# Fitting a minibinder to a Phycisphaerae pyrophosphokinase

The surface this binder covers consists of a helix bearing tyrosines, alanines and charged side chains, the edge of a neighbouring strand, and a few nearby helix and loop residues. It belongs to 2-amino-4-hydroxy-6-hydroxymethyldihydropteridine pyrophosphokinase from Phycisphaerae, and the sequence used may be one domain of that protein.

Target sequence: MVTHEPQQARDSQPAIHSAPGHVFVALGSNLGDREAHIYYALAELDRTPGVRVLRCSALHETEPVGGPPGQERYLNAVAELDTQAPPRELLALLLEIERRHGRTRGEPDAPRTLDLDLLLYREEAIARPELTIPHPRMWQRDFVLRPLAELCGEAGLRALRERWAGERGPACTST

Starting minibinder, 65 residues: MVLDREELKEEIMKELVDYAEKIKDPKEKKKKKKELIKIFKDYYMNGGEPPNPEQLKIYEKIKKL

Co-folded model of the target and the binder:
Amino acid sequence: MVTHEPQQARDSQPAIHSAPGHVFVALGSNLGDREAHIYYALAELDRTPGVRVLRCSALHETEPVGGPPGQERYLNAVAELDTQAPPRELLALLLEIERRHGRTRGEPDAPRTLDLDLLLYREEAIARPELTIPHPRMWQRDFVLRPLAELCGEAGLRALRERWAGERGPACTST
Amino acid sequence: MVLDREELKEEIMKELVDYAEKIKDPKEKKKKKKELIKIFKDYYMNGGEPPNPEQLKIYEKIKKL
Repeated sequence: MVTHEPQQARDSQPAIHSAPGHVFVALGSNLGDREAHIYYALAELDRTPGVRVLRCSALHETEPVGGPPGQERYLNAVAELDTQAPPRELLALLLEIERRHGRTRGEPDAPRTLDLDLLLYREEAIARPELTIPHPRMWQRDFVLRPLAELCGEAGLRALRERWAGERGPACTST
Repeated sequence: MVLDREELKEEIMKELVDYAEKIKDPKEKKKKKKELIKIFKDYYMNGGEPPNPEQLKIYEKIKKL
């Protein structure tokens, strides 16, 4: 009896050619025109030589976590990138984009309009003071996990959680 | 709704045009118009292929800003 069919293993969409180890960035905004900040950031990423945005999740509106009362609500999304840029160069790009969007320095009262976080970089594990991959808090954040599941599917998210299983991530205080 | 790359480029252009249409300050609106023309050209004109009719509709909206 060889009526086995290969069709049920298609949880991940084949619209993008699969390669091991995808690059994922979280985008968030809770000040100013939140949608415009996110869409400009996506365009800035996609127009950088050697970087392409393959897909992006829907925008999710979420409550700020642990912030003072009356804080603006976030819009959150996750994007998948195709890039050969090394992780540290990619981090530098993300920081530069945040700066263009009105970055917060040690300077008083600069508005904070865009957060970009590197979540995953293919199969790499990185633990440096300025860069930890997988992002150490991504696994506890619904505002990351839900948009990420839109890109990789529930089975894909489950596989990612299993691959990176363990509550002993690198000690990192960045949020 | 997850967008693939070509759908995402279209969504970016549409949403940024909608944002620019709401700008009341004429100087800021003109600045954004110039930025959107650059993005449109990078997306649809610098690769050597002409924009398709749907992309041209977006360009017409940009030009009217």

Every structure and outcome here comes from computation, not from measurement. Each mutant is made from the incumbent, the best design so far, and is compared with it. All changes are to the binder.

## 1. E15L + L16Y + E35S

Is the target predicted to be bound less tightly after E15L + L16Y + E35S? Yes, far less tightly, so the starting design stays.

In the binder's first helix, L16 rests against target Y39 and Y40. Its tyrosine replacement meets target A43 and R47 instead, while L15 adds target Y40 to the Y39 contact that glutamate made. Binder S35 gives up a faint touch on target Y40, and binder Y19 leaves target D33 and A36. The helix appears to shift, perhaps to accommodate the larger ring.

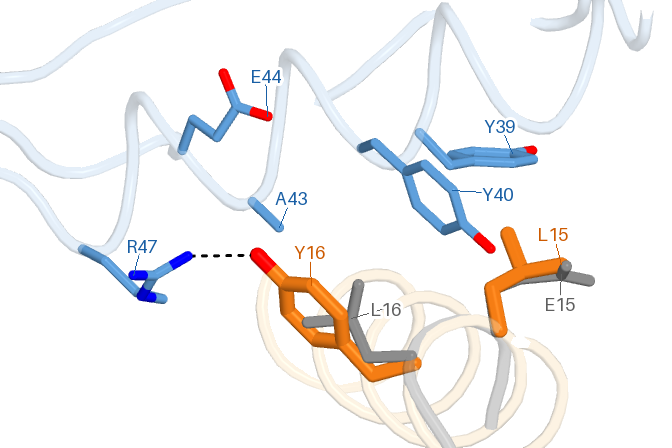
L16Y and E15L near target Y39, Y40, A43 and R47, with the old binder laid onto the new pose, old side chains gray, new ones orange and target residues blue. These views use one predicted model apiece and draw its polar contacts as dashes; the text counts only contacts that most of the models share.

## 2. L3H + I12E + K32R

Does L3H + I12E + K32R gain or lose predicted affinity? It loses a great deal and is discarded.

In the incumbent, L3 forms a backbone hydrogen bond with target C56, I12 sits against target L42 and A43, and K32 leans on target Y40. The mutant cannot be placed reliably. Putting a carboxylate on the nonpolar patch beneath I12 is a plausible cause, though that change is not isolated.

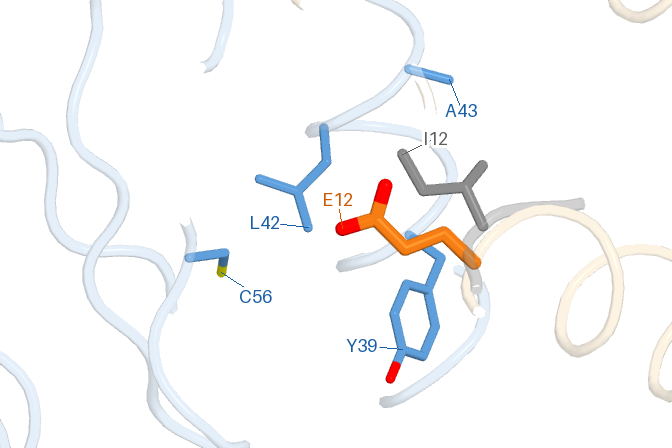
I12E laid onto the earlier design's pose, beside target Y39, L42, A43 and C56.

## 3. E35D + I39L

You need a binder at least as good as the incumbent. Is E35D + I39L predicted to clear that bar? No, it falls short.

Both changes lie in the binder's second helix. Position 35 only grazes the target with either acid. Binder I39 contacts target R47, whereas leucine contacts target A43 instead, so side-chain shape may matter even between these isomers.

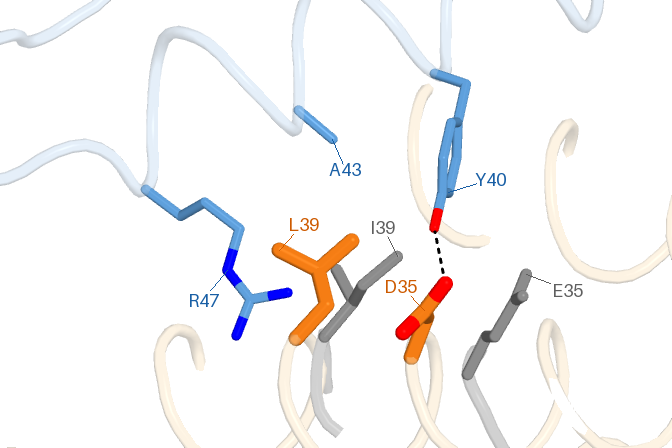
I39L and E35D with target Y40, A43 and R47.

## 4. L3V + R5N + K38E

After L3V + R5N + K38E, is the binder expected to attach better? No, it is expected to attach less well.

Binder R5, at the start of the first helix, forms a salt bridge with target D46. Asparagine offers hydrogen bonds to target D46 and the V53 backbone, but no charge. Binder V3 keeps the backbone bond to target C56, and position 38 still only brushes target R47. The lost salt bridge is one likely cost.

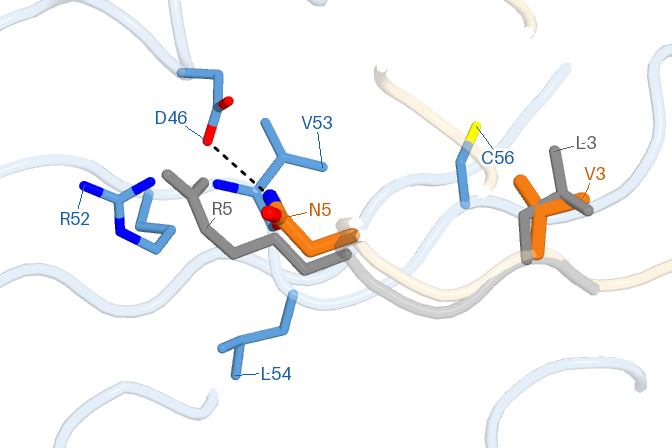
R5N and L3V with target D46, R52, V53, L54 and C56.

## 5. V2I + L8K + E35D

Does V2I + L8K + E35D retain less predicted affinity than the incumbent? Yes, far less.

Binder V2 originally nestles against target R55, E150 and L151, L8 covers target V53 and C56, and binder E35 is peripheral. No dependable arrangement emerges for the mutant. Lysine may be costly to bury against the strand, but the other changes could contribute.

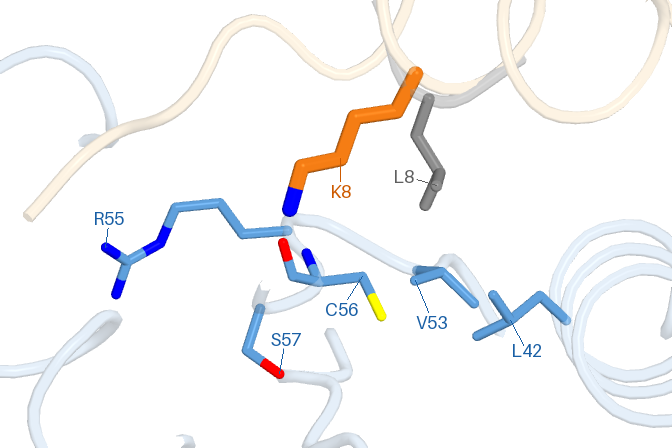
L8K laid onto the earlier design's pose, near target L42, V53, R55 and C56.

## 6. V2S + K9L + L16I

Does V2S + K9L + L16I reduce modelled binding? Yes, it reduces it sharply.

Serine puts a small polar group where binder V2 met target R55, E150 and L151. Isoleucine alters the branching where L16 met target Y39 and Y40, and K9L removes a positive charge near target D46. Any of these might hurt, and the modelled complex is too uncertain to separate them.

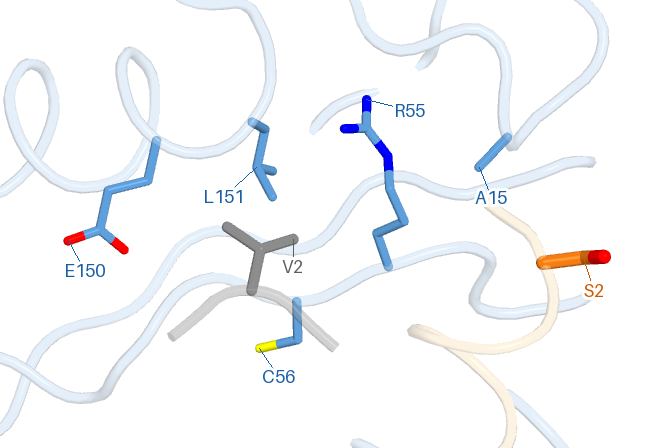
V2S laid onto the earlier design's pose, near target R55, C56, E150 and L151.

## 7. D4E + D42E

Should we expect the target to be bound less tightly after D4E + D42E? No, the prediction is tighter binding, and this mutant becomes the incumbent.

Each acid grows by one methylene. In the binder's opening loop, D4 hardly reached target L54 and R55, while E4 lies against R55. Binder E42 preserves the salt bridge to target R47. Extra reach may explain the gain, although neither change can be credited alone.

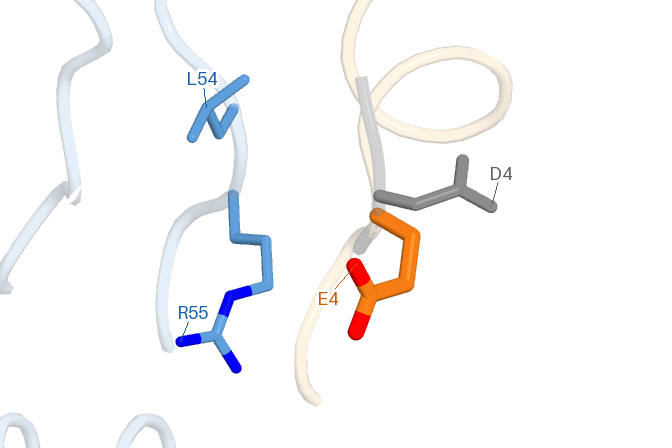
D4E beside target L54 and R55.

## 8. L3I

Is L3I predicted to be at least as good as the incumbent? No, it falls short, and leucine stays.

Both residues make the same backbone hydrogen bond to target C56, so the contacts do not explain the loss. Branching closer to the backbone might suit this loop less well.

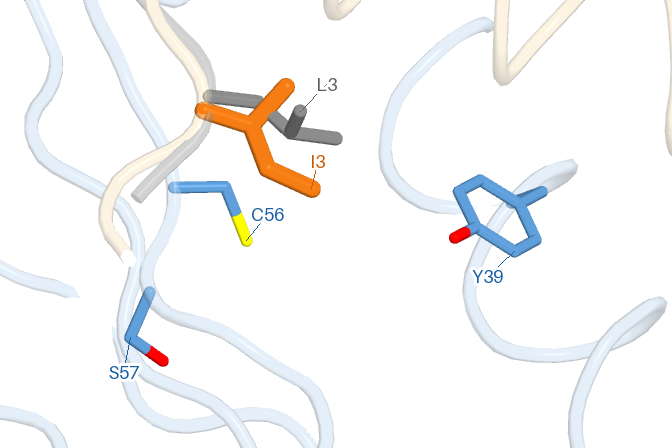
L3I with target Y39, C56 and S57.

## 9. L8F + E42R + Y43K

Can you say whether the modelled binder attaches better after L8F + E42R + Y43K? It attaches much less well in the prediction.

The mutant's placement is uncertain, leaving the old contacts as clues. L8F adds bulk against target V53 and C56. E42R turns the salt-bridge partner of target R47 into a like charge, and Y43K removes a side chain that both lay against target D46 and hydrogen-bonded to it. Crowding and repulsion are both plausible.

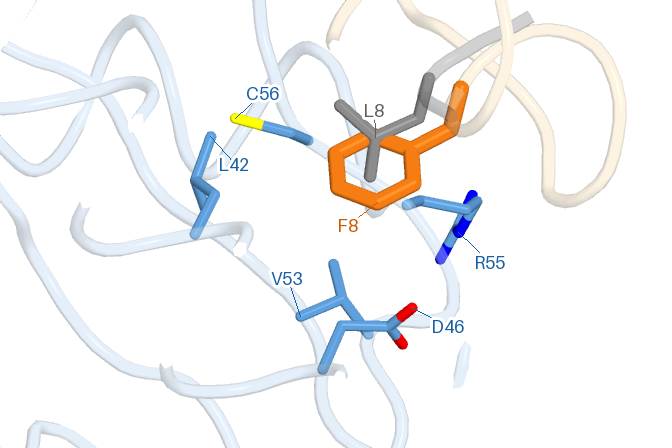
L8F among target L42, D46, V53, R55 and C56.

## 10. E60K

Does E60K hold less computed affinity than the incumbent? No, about the same, and it is not adopted.

Position 60 lies in the binder's third helix, where neither residue makes lasting contact with the target. That probably explains why even a charge reversal is tolerated.

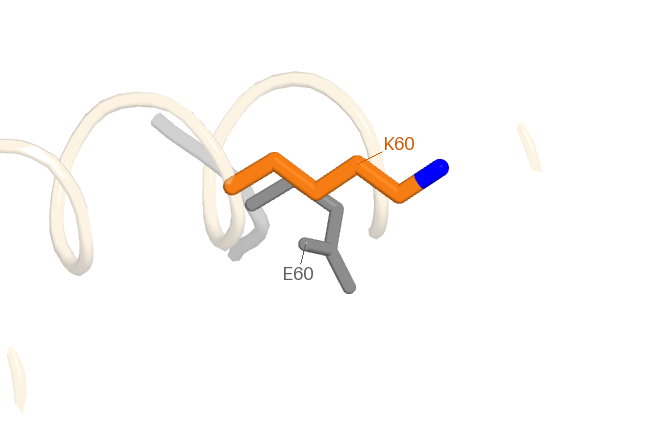
E60K, with no target residue close enough to be drawn.

## 11. E11R + K32V + Y43F

Does E11R + K32V + Y43F reduce predicted binding? No, it increases it, and all three changes are carried forward.

Binder R11 lies on target Y39 as glutamate did, while V32 largely withdraws from target Y40. Without a hydroxyl, binder F43 loses the hydrogen bond to target D46 but rests on both A43 and D46. Nearby, binder I39 gains target A43, L16 gains target A36, and I12 trades target A43 for Y39. Better nonpolar seating along the target helix may be responsible.

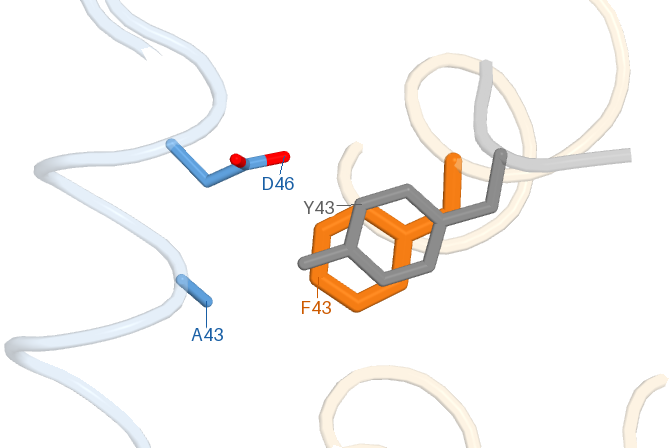
Y43F beside target A43 and D46.

## 12. K9R

Will the modelled target be bound less tightly after K9R? No, more tightly, making this the new incumbent.

In the binder's first helix, K9 scarcely reached target D46. Arginine forms a salt bridge with it, joining binder R5, and binder I12 regains target A43. Since the charge is unchanged, the benefit probably comes from the guanidinium group's reach and hydrogen-bonding geometry.

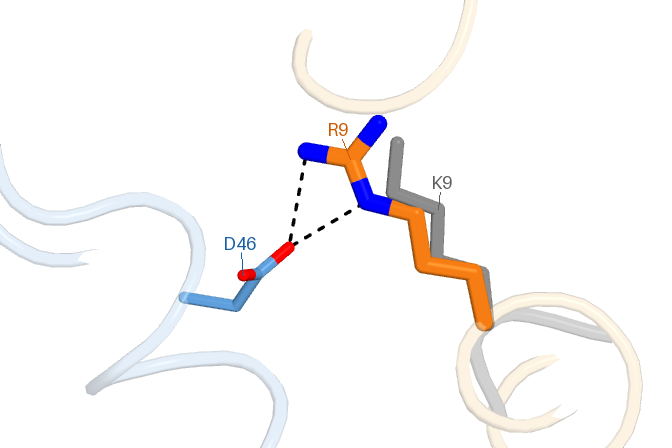
K9R beside target D46.

## 13. I37L

Does I37L gain or lose computed affinity? Neither; it is about unchanged, and the incumbent stays.

Although other residues of the binder's second helix meet the target, position 37 has no persistent contact as either isoleucine or leucine. There seems to be little for this conservative swap to disturb.

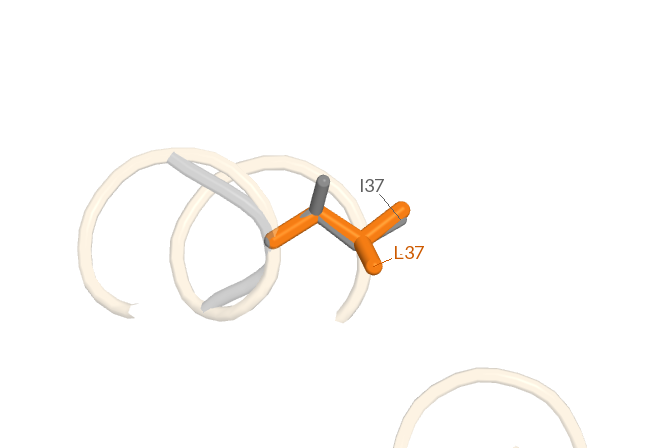
I37L, with no target residue near enough to be drawn.

## 14. E4I + R5F + L16A

With the incumbent as the bar, is E4I + R5F + L16A predicted to clear it? No, it falls far short.

Binder E4 contacted target R55, R5 paired with target D46 while lying along the strand, and L16 covered target A36, Y39 and Y40. Phenylalanine cannot form that salt bridge, and alanine fills much less space than leucine. Two anchors may fail together, but no trustworthy model of the complex confirms this.

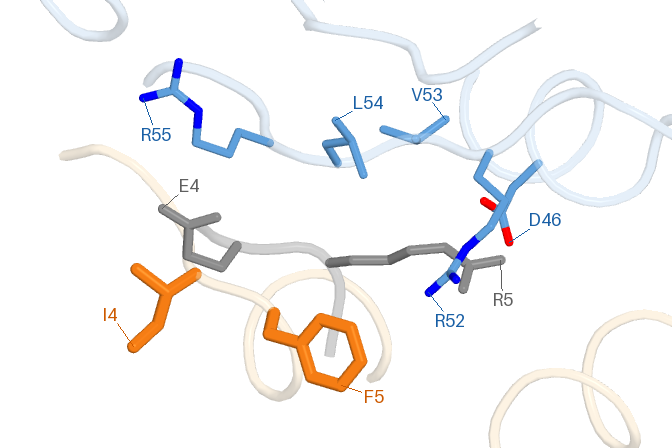
R5F and E4I with target D46, R52, V53, L54 and R55.

## 15. R5N

Is the binder expected to attach better after R5N? No, the prediction is weaker attachment, so arginine stays.

Asparagine keeps the backbone hydrogen bond to target L54 but loses the D46 salt bridge and the packing along target R52, V53 and L54. This isolates one change from mutant 4 and suggests that arginine's charge and length outweigh any repulsion from target R52.

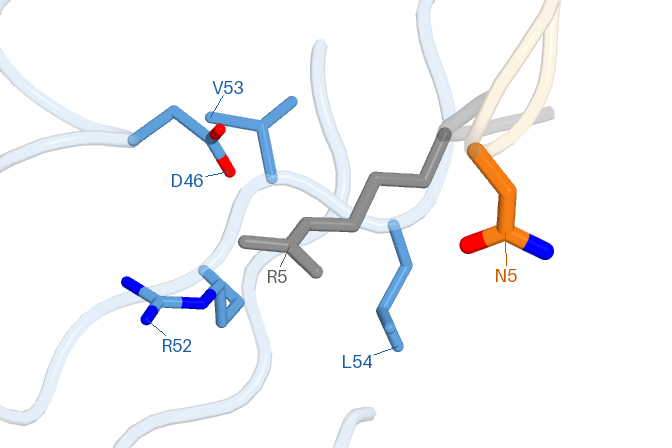
R5N with target D46, R52, V53 and L54.

## 16. F43Y

Does F43Y retain less predicted affinity than the incumbent? Yes, it retains less.

Binder F43 rests on target A43 and D46. The restored tyrosine only skims them and does not recover its earlier hydrogen bond. Binder R5 and I39 also lose some packing, although R5 and Y19 gain hydrogen bonds. The hydroxyl seems to unsettle the fit, which supports a role for Y43F in mutant 11.

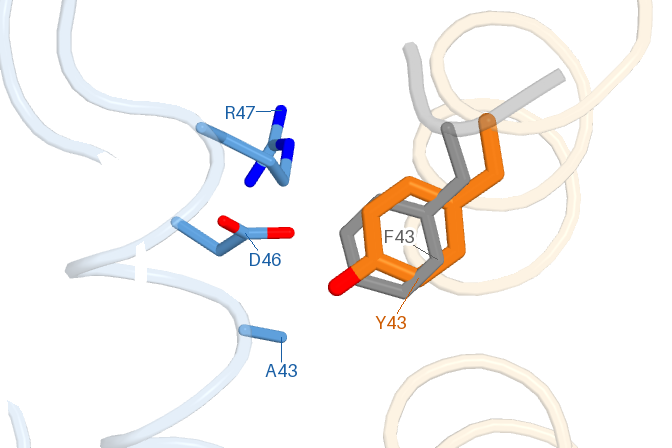
F43Y with target A43, D46 and R47.

## 17. Y19W + E35W

Does Y19W + E35W reduce computed binding? No, binding roughly holds, and neither change is kept.

Binder W19 retains target D33 and A36 but exchanges Y40 for R105. Binder W35 stays on target Y40 and replaces a like-charge encounter with target E44 by packing and a hydrogen bond. Meanwhile, binder I39 loses target Y40 and A43, and E42 loses target R47. The gains and losses may cancel.

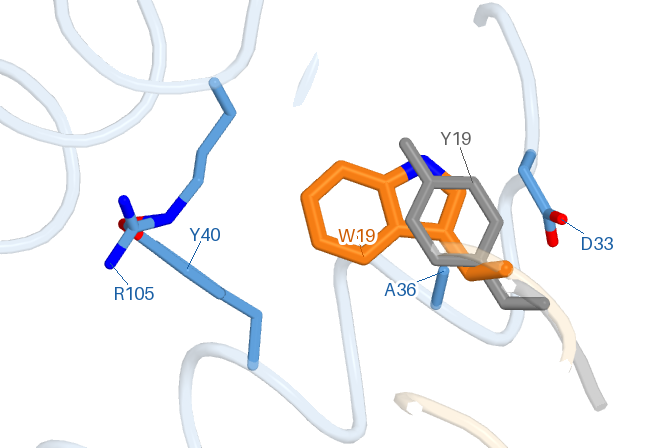
Y19W with target D33, A36, Y40 and R105.

## 18. I39A + E42L

Is the target predicted to be held less tightly after I39A + E42L? Yes, much less tightly.

Binder I39 spans target Y40, A43 and R47, and alanine keeps none of these contacts. Binder L42 still lies against target R47, as E42 does in the incumbent. Lost packing at binder position 39 is the more obvious suspect, though removing the acid may also matter.

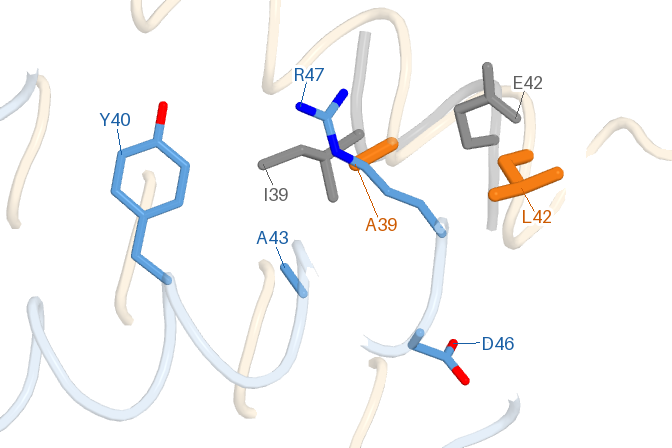
I39A and E42L with target Y40, A43, D46 and R47.

## 19. I39Y

Does I39Y gain or lose predicted affinity? Neither; it stays about level, and isoleucine is retained.

The binder's new tyrosine preserves the contacts with target Y40, A43 and R47, and adds packing and a hydrogen bond with target E44. That bond may bring little net benefit because both groups could otherwise bond to water.

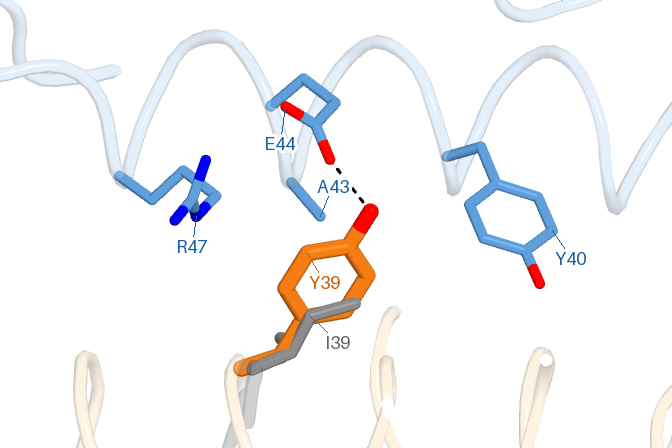
I39Y with target Y40, A43, E44 and R47.

## The resulting design

The overall best is mutant 12, which carries D4E + K9R + E11R + K32V + D42E + Y43F relative to the start. It is predicted to bind far better than the starting design, and its interface is modelled with confidence.

Final sequence: MVLEREELRERIMKELVDYAEKIKDPKEKKKVKKELIKIFKEFYMNGGEPPNPEQLKIYEKIKKL

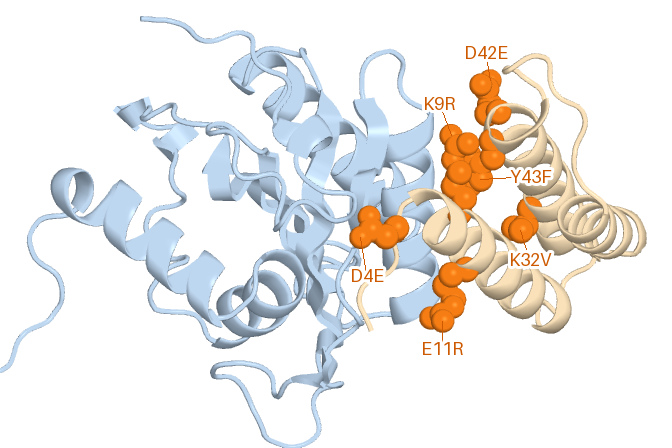
The whole final complex, with the target pale blue, the binder pale orange and side chains that differ from the start as orange spheres.

## What this target wants from a binder

The predictions favor arginine at binder positions 5 and 9, both pairing with target D46, and phenylalanine over tyrosine at position 43, against target A43 and D46. They also prefer leucine to isoleucine at position 3, whose backbone bonds to target C56. Single changes support each of these preferences.

Around this centre, the modelled interface relies on nonpolar side chains: binder V2 and L8 by the target strand, and I12 and L16 along the target helix. Binder position 39 appears to need a side chain that spans target Y40, A43 and R47, as both isoleucine and tyrosine do. Glutamates at binder positions 4 and 42 are favored as a pair, beside target R55 and R47.

The predictions argue against charge or extra bulk at binder position 8, an acid at 12, replacing leucine at 16, alanine at 39 and a positive charge at 42, although these warnings all come from combined changes. The swaps at binder positions 37 and 60, which lie outside the interface, leave predicted binding about where it was.